# Fitting a minibinder to a Phytophthora UBA domain-containing protein

An exposed helix that mixes oily side chains with charged ones poses a chemical problem. A binder gains by shielding the hydrocarbon from water, but pays for any charge it buries without a partner. Our target, a UBA domain-containing protein from Phytophthora parasitica, presents such a surface to an 83-residue minibinder.

Target sequence: MLQQHTLGSSKESTEILERDVKQLSLVIRFRKSKRVQQLLDMGFSRELADEALLKNKGDVQAAANYCFEATSG

Starting binder: SLSPAILKALAKAYETAKKILLEIRAKGLAKSKEELTAAGFRALFKLNLKIIGNHNIMTEEEYEEFLRIAREQAKELEKIANQ

Computed backbone of the complex, before any changes:
């Protein structure tokens, strides 16, 4: 019964939080290394560029392909 | 320390994420407190990502402070989700 009062600080929610913080940290790193700027120079939005780099593990060429597919009709 | 503009954006992001969390709870859209907490975290994450995209964050100390505040805001959302 006492464990139910502490579920709000559960290991599951801590793991989700740490994953989210790690993803924010990765986006910051991609911007510091100018990878985002390369995608912006191709004409993609900042939001799309950040998403593409996250989904493609920082690989600019793969992220560019992701961006082209996302914007192609 | 972070610029006043970024601090203001962080505060706004938290208030927006809190509003979303409370609306999800009021509509009965979360099946558990864990699901409600996760929804709050997701909303906050998306808004913090936009802050990074819209602002210039320059030093390692500024990035660490940004992440520290984001963690504290998520913990506060978790407390609210468990009310």
């Amino acid at each position: 019964m006492l464990q139910q009062h502490t579920l709000g600080s559960s290991k599951e929610s801590t793991e989700i939080l740490e994953r989210d913080v790690k993803q924010l940290s990765l986006v910051i790193r991609f911007r510091k290394s100018k990878r985002v700027q390369q995608l912006l120079d191709m004409g993609f939005s900042r939001e799309l560029a950040d998403e593409a780099l996250l989904k493609n593990k920082g690989d600019v060429q793969a992220a560019a392909n992701y961006c082209f597919e996302a914007t192609s009709g | 320390s972070l610029s006043p503009a970024i601090l203001k954006a962080l505060a706004k992001a938290y208030e927006t994420a809190k509003k979303i969390l409370l609306e999800i709870r009021a509509k009965g859209l979360a099946k558990s407190k864990e699901e409600l907490t996760a929804a709050g975290f997701r909303a906050l994450f998306k808004l913090n990502l936009k802050i990074i995209g819209n602002h210039n964050i320059m030093t390692e100390e500024e990035y660490e402070e940004f992440l520290r505040i984001a963690r504290e805001q998520a913990k506060e959302l978790e407390k609210i989700a468990n009310q």

All structures and binding effects here are computed, and none has been tested experimentally. Each design makes one mutation in the baseline, the best binder so far.

## Design 1: alanine 38 to valine

Ala38, on the binder's second helix, only grazes target Ile16. In the valine variant, predicted recognition of the target is about the same. Val38 rests against Ile16, but binder Glu34 now lies near the like charge of target Glu12, perhaps offsetting the gain. Alanine stays.

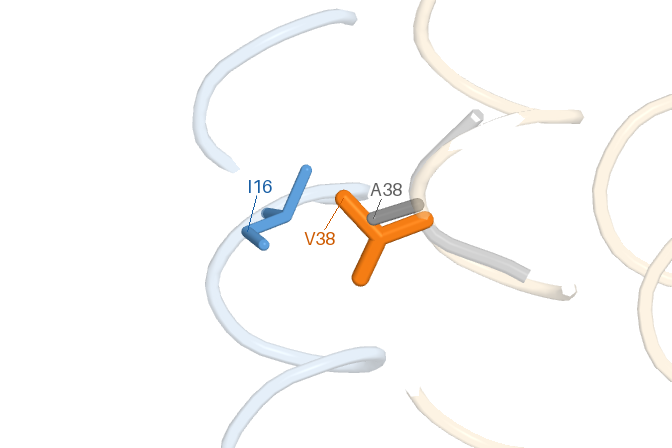
Alanine 38 to valine beside target Ile16, with the old side chain gray, the new one orange and target residues blue. Only one of the repeated predictions is pictured each time, with dashes for its possible hydrogen bonds; the text follows the consensus of the predictions, so the two can differ.

## Design 2: arginine 71 to methionine

Arg71, on the binder's third helix, forms a salt bridge with target Glu18 and leans on Val21. With methionine in place, the binder is predicted to underperform the baseline. The model finds no reliable placement for it. Methionine is long and flexible but uncharged, so the lost bridge is a likely cause. Arginine stays.

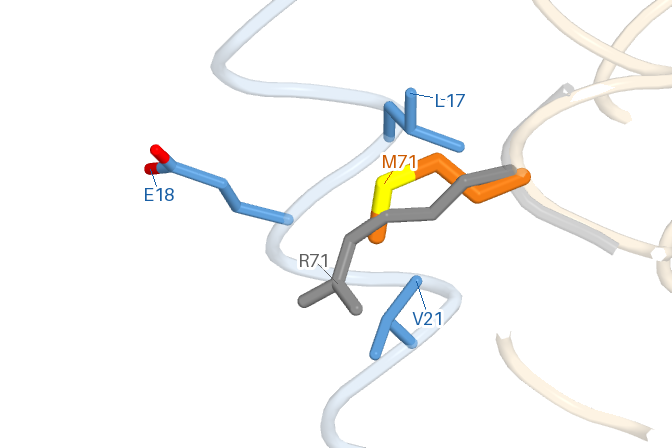
Arginine 71 to methionine, with target Leu17, Glu18 and Val21.

## Design 3: arginine 71 to leucine

Leucine offers a shorter, branched replacement for the same arginine, which touches target Glu18 and Val21. The sequence containing it is expected to bind more loosely, and its placement is again uncertain. Both results suggest that hydrocarbon alone cannot replace the charge pair, and Arg71 is retained.

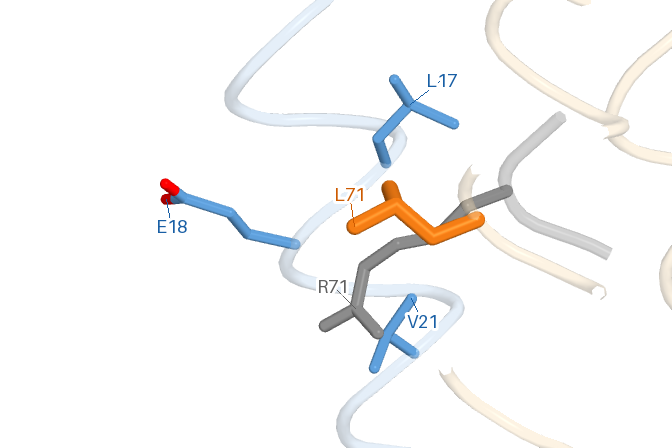
Arginine 71 to leucine, with target Leu17, Glu18 and Val21.

## Design 4: phenylalanine 41 to histidine

Phe41, on the binder's second helix, covers target Ser13, Ile16 and Leu17. If you put histidine here, predicted binding goes down. No dependable complex emerges, but a smaller, more polar ring plausibly shields these residues less well. Phenylalanine stays.

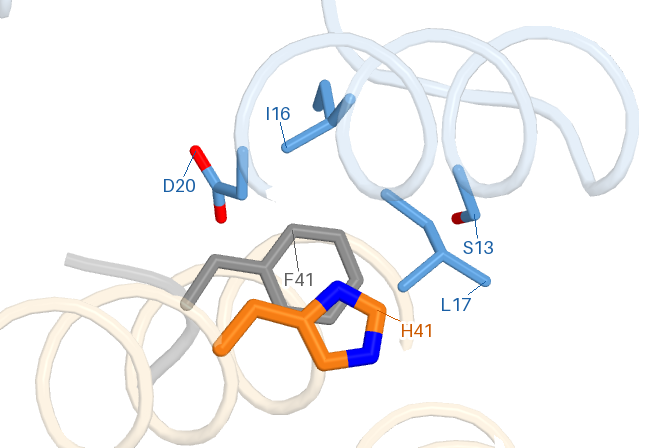
Phenylalanine 41 to histidine, with target Ser13, Ile16, Leu17 and Asp20.

## Design 5: glycine 53 to alanine

Binder Gly53, at the end of the second helix, makes backbone hydrogen bonds to target Arg31 and Arg46. In the model, alanine renders the binder stickier toward the target. Ala53 keeps the bond to Arg31, loses that to Arg46 and touches target Glu47, as does binder Lys50. Alanine also favors helices more than glycine does, which may steady this segment. This becomes the baseline.

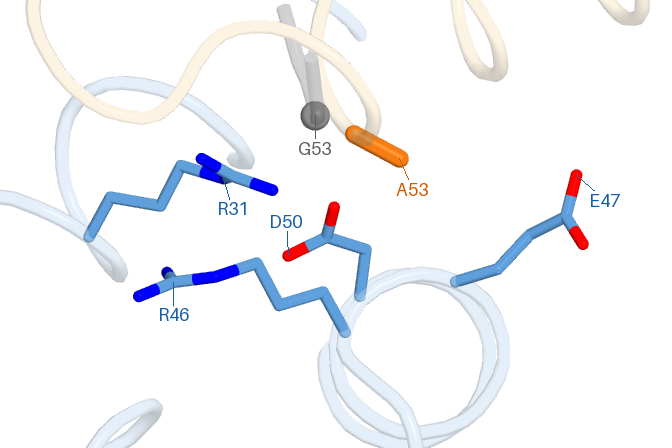
Glycine 53 to alanine, with target Arg31, Arg46, Glu47 and Asp50.

## Design 6: tyrosine 63 to glutamate

Tyr63, on the binder's third helix, lies against target Ile28. In the glutamate variant, predicted recognition is better. Glu63 still touches Ile28, while adding a hydrogen bond to Ser25 and a salt bridge with Arg29, which probably explain the gain. The binder also shifts, leaving target Glu47 and bringing its own Ile57 against target Lys32, Arg35 and Gly58. The mutation is kept.

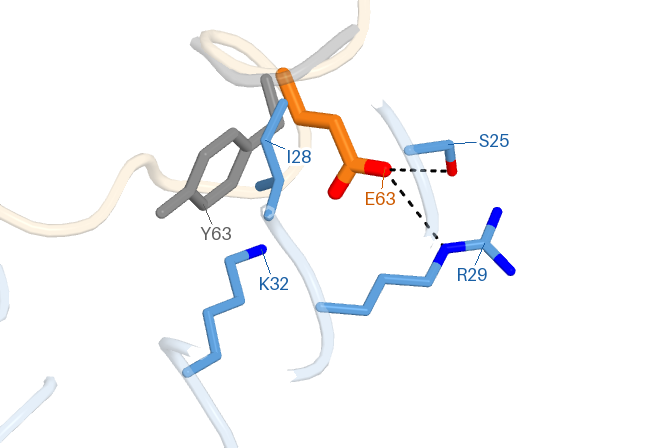
Tyrosine 63 to glutamate, with the old binder laid onto the new pose beside target Ser25, Ile28, Arg29 and Lys32.

## Design 7: glutamate 63 to valine

Binder Glu63 now engages target Ser25, Ile28 and Arg29. With valine in place, the modeled binder falls short of the baseline. Val63 reaches only Ile28, suggesting that the polar interactions are what make glutamate valuable. Glutamate stays.

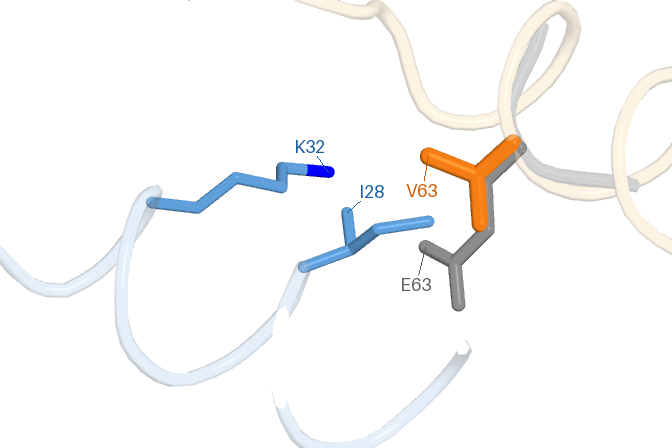
Glutamate 63 to valine, with the old binder laid onto the new pose beside target Ile28 and Lys32.

## Design 8: phenylalanine 41 to glutamine

Binder Phe41 still covers target Ser13, Ile16 and Leu17. The sequence containing glutamine is predicted to bind more loosely. Gln41 merely brushes Ser13 and Asp20, giving up Ile16 and Leu17. Together with the histidine result, this points to a need for nonpolar bulk, and Phe41 remains.

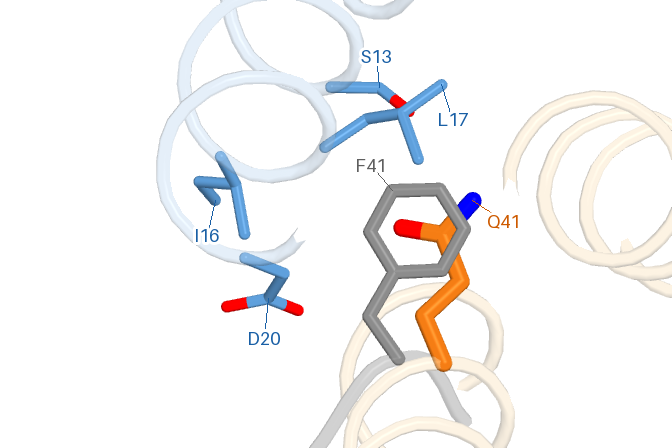
Phenylalanine 41 to glutamine, with target Ser13, Ile16, Leu17 and Asp20.

## Design 9: isoleucine 52 to glutamate

Ile52, on the binder's second helix, sits against target Leu24 and Ile28, and its backbone hydrogen-bonds to Arg31. If you substitute glutamate, predicted binding drops sharply. The binder cannot be placed with confidence. Pressing a carboxylate against hydrocarbon would strip its water without compensation, a likely source of the penalty. Isoleucine stays.

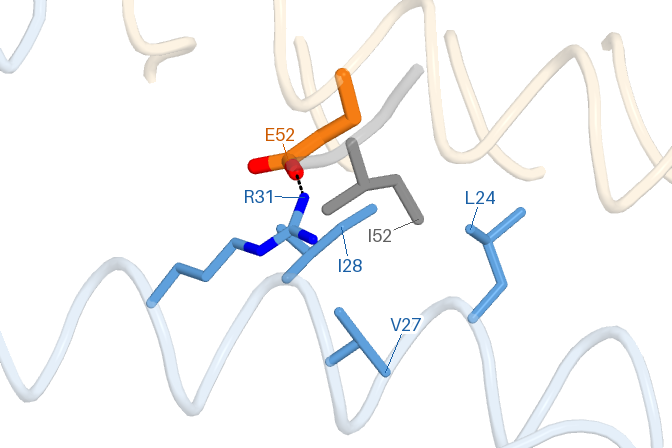
Isoleucine 52 to glutamate, with target Leu24, Val27, Ile28 and Arg31.

## Design 10: leucine 49 to glutamate

Binder Leu49, a helical turn earlier, contacts target Leu24 and Val27. Here glutamate makes the binder stickier in the model. Glu49 only skims Gln23, Leu24 and Val27, so its own contacts do not explain the gain. Small rearrangements may contribute: binder Phe45 moves onto target Leu17 and Val21, and binder Asn56 hydrogen-bonds to target Arg35, although binder Ile57 loses some packing. Glu49 joins the baseline.

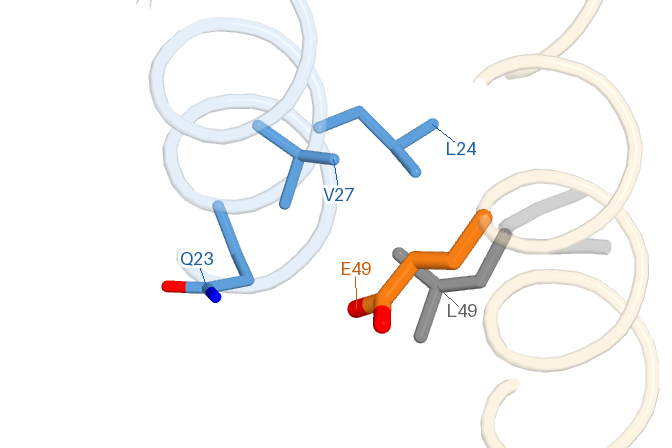
Leucine 49 to glutamate, with target Gln23, Leu24 and Val27.

## Design 11: methionine 58 to glutamate

Met58, in a binder loop, touches target Leu53, Lys57 and Gly58 and makes a backbone hydrogen bond to Lys32. In the glutamate variant, computed recognition improves. Glu58 keeps that bond, lies against Lys32, Leu53 and Gly58, and forms a salt bridge with Arg35. Binder Ile57 also gains a backbone bond to Arg35. Negative charge seems to suit this basic patch, and the mutation is carried forward.

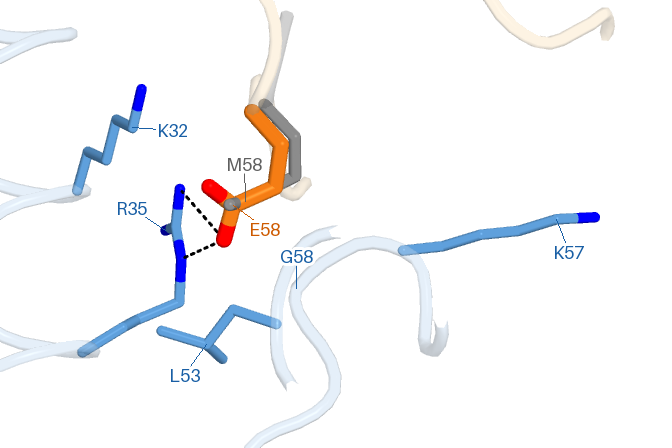
Methionine 58 to glutamate, with target Lys32, Arg35, Leu53, Lys57 and Gly58.

## Design 12: glutamate 63 to tyrosine

This mutation restores the starting residue where binder Glu63 meets target Ser25, Ile28 and Arg29. With tyrosine in place, the binder is predicted to fall far below the baseline. The ring touches the same residues but makes neither the hydrogen bond nor the salt bridge, and binder Leu67 loses target Val21. Binder Glu60 pairs with Arg29 instead, apparently without making up the loss. Glu63 stays.

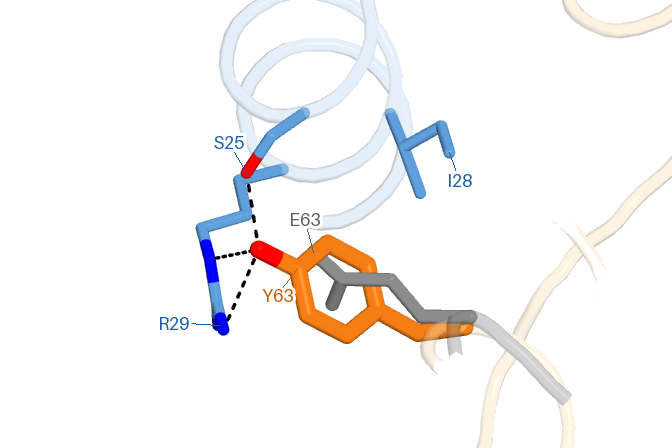
Glutamate 63 to tyrosine, with target Ser25, Ile28 and Arg29.

## Design 13: phenylalanine 45 to histidine

Phe45, on the binder's second helix, spans target Leu17, Asp20, Val21 and Leu24. The sequence containing histidine is expected to bind about as tightly. His45 contacts Asp20, Gln23 and Leu24, so polar neighbors may make up for the lost hydrophobic packing. The baseline keeps phenylalanine.

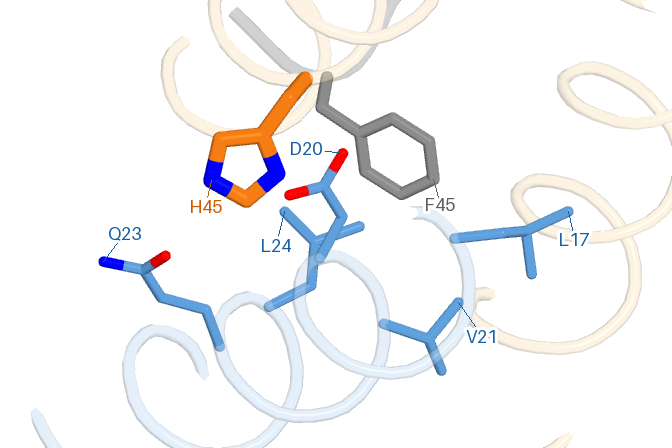
Phenylalanine 45 to histidine, with target Leu17, Asp20, Val21, Gln23 and Leu24.

## Design 14: alanine 53 to lysine

Binder Ala53 by now makes only faint contact with target Arg31. If you change it to lysine, predicted binding stays put. Lys53 bonds to Arg31 through the backbone. Lysine also favors helices, so the earlier gain may reflect replacing glycine more than adding any particular contact. Alanine stays.

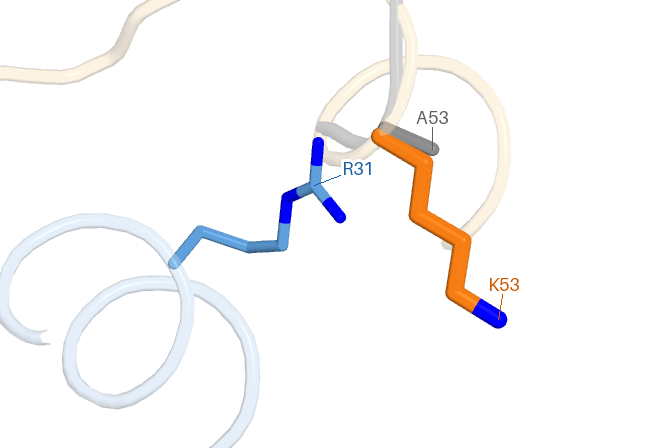
Alanine 53 to lysine, with target Arg31.

## Design 15: isoleucine 52 to leucine

Binder Ile52 now nestles against target Leu24, Val27, Ile28 and Arg31. Leucine leaves the modeled binder about as sticky as before. Leu52 retains Val27 and Ile28, suggesting that nonpolar character matters more here than exact branching. Isoleucine is retained.

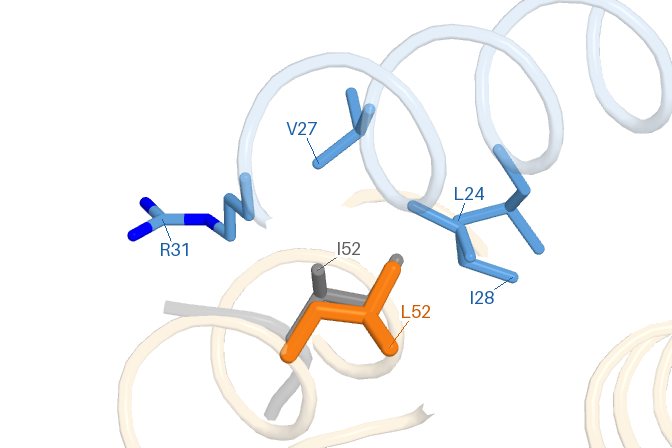
Isoleucine 52 to leucine, with target Leu24, Val27, Ile28 and Arg31.

## Design 16: leucine 67 to methionine

Leu67, on the binder's third helix, fits against target Val21, Leu24 and Ser25. In the methionine variant, predicted recognition is poorer. Met67 trades Val21 for Ile28, and binder Lys75 loses target Leu17. Branched leucine probably fills this spot better than a flexible, unbranched chain, and it stays.

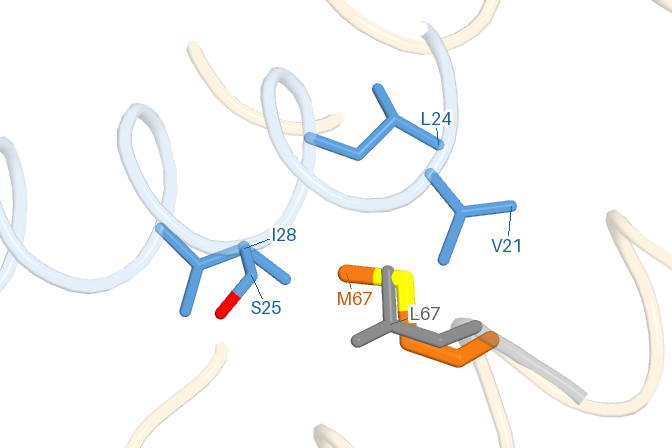
Leucine 67 to methionine, with target Val21, Leu24, Ser25 and Ile28.

## The resulting binder

The best binder is design 11, which combines glycine 53 to alanine, tyrosine 63 to glutamate, leucine 49 to glutamate and methionine 58 to glutamate. It is predicted to bind far better than the starting sequence, with a confidently modeled interface.

Final binder: SLSPAILKALAKAYETAKKILLEIRAKGLAKSKEELTAAGFRALFKLNEKIIANHNIETEEEEEEFLRIAREQAKELEKIANQ

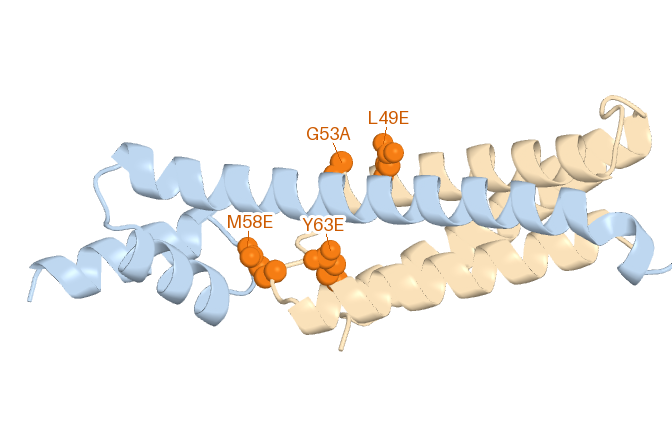
The final complex, with the target pale blue, the binder pale orange and side chains that differ from the start as orange spheres.

## What the target asks of a binder

The predictions favor nonpolar cover for the target stripe running from Ile16 and Leu17 through Val21 and Leu24 to Ile28. The binder supplies it with Phe41, Leu67 and isoleucine or leucine at 52. Around that stripe, they favor matched charges: binder Arg71 for target Glu18, Glu63 for target Arg29 and Ser25, and Glu58 for target Arg35.

Elsewhere on the binder, the models prefer glutamate to leucine at 49 and alanine to glycine at 53, while tolerating lysine at 53, valine at 38 and histidine at 45. They argue against polar replacements at 41, a carboxylate at 52, methionine at 67, and trading the charges at 63 or 71 for uncharged bulk.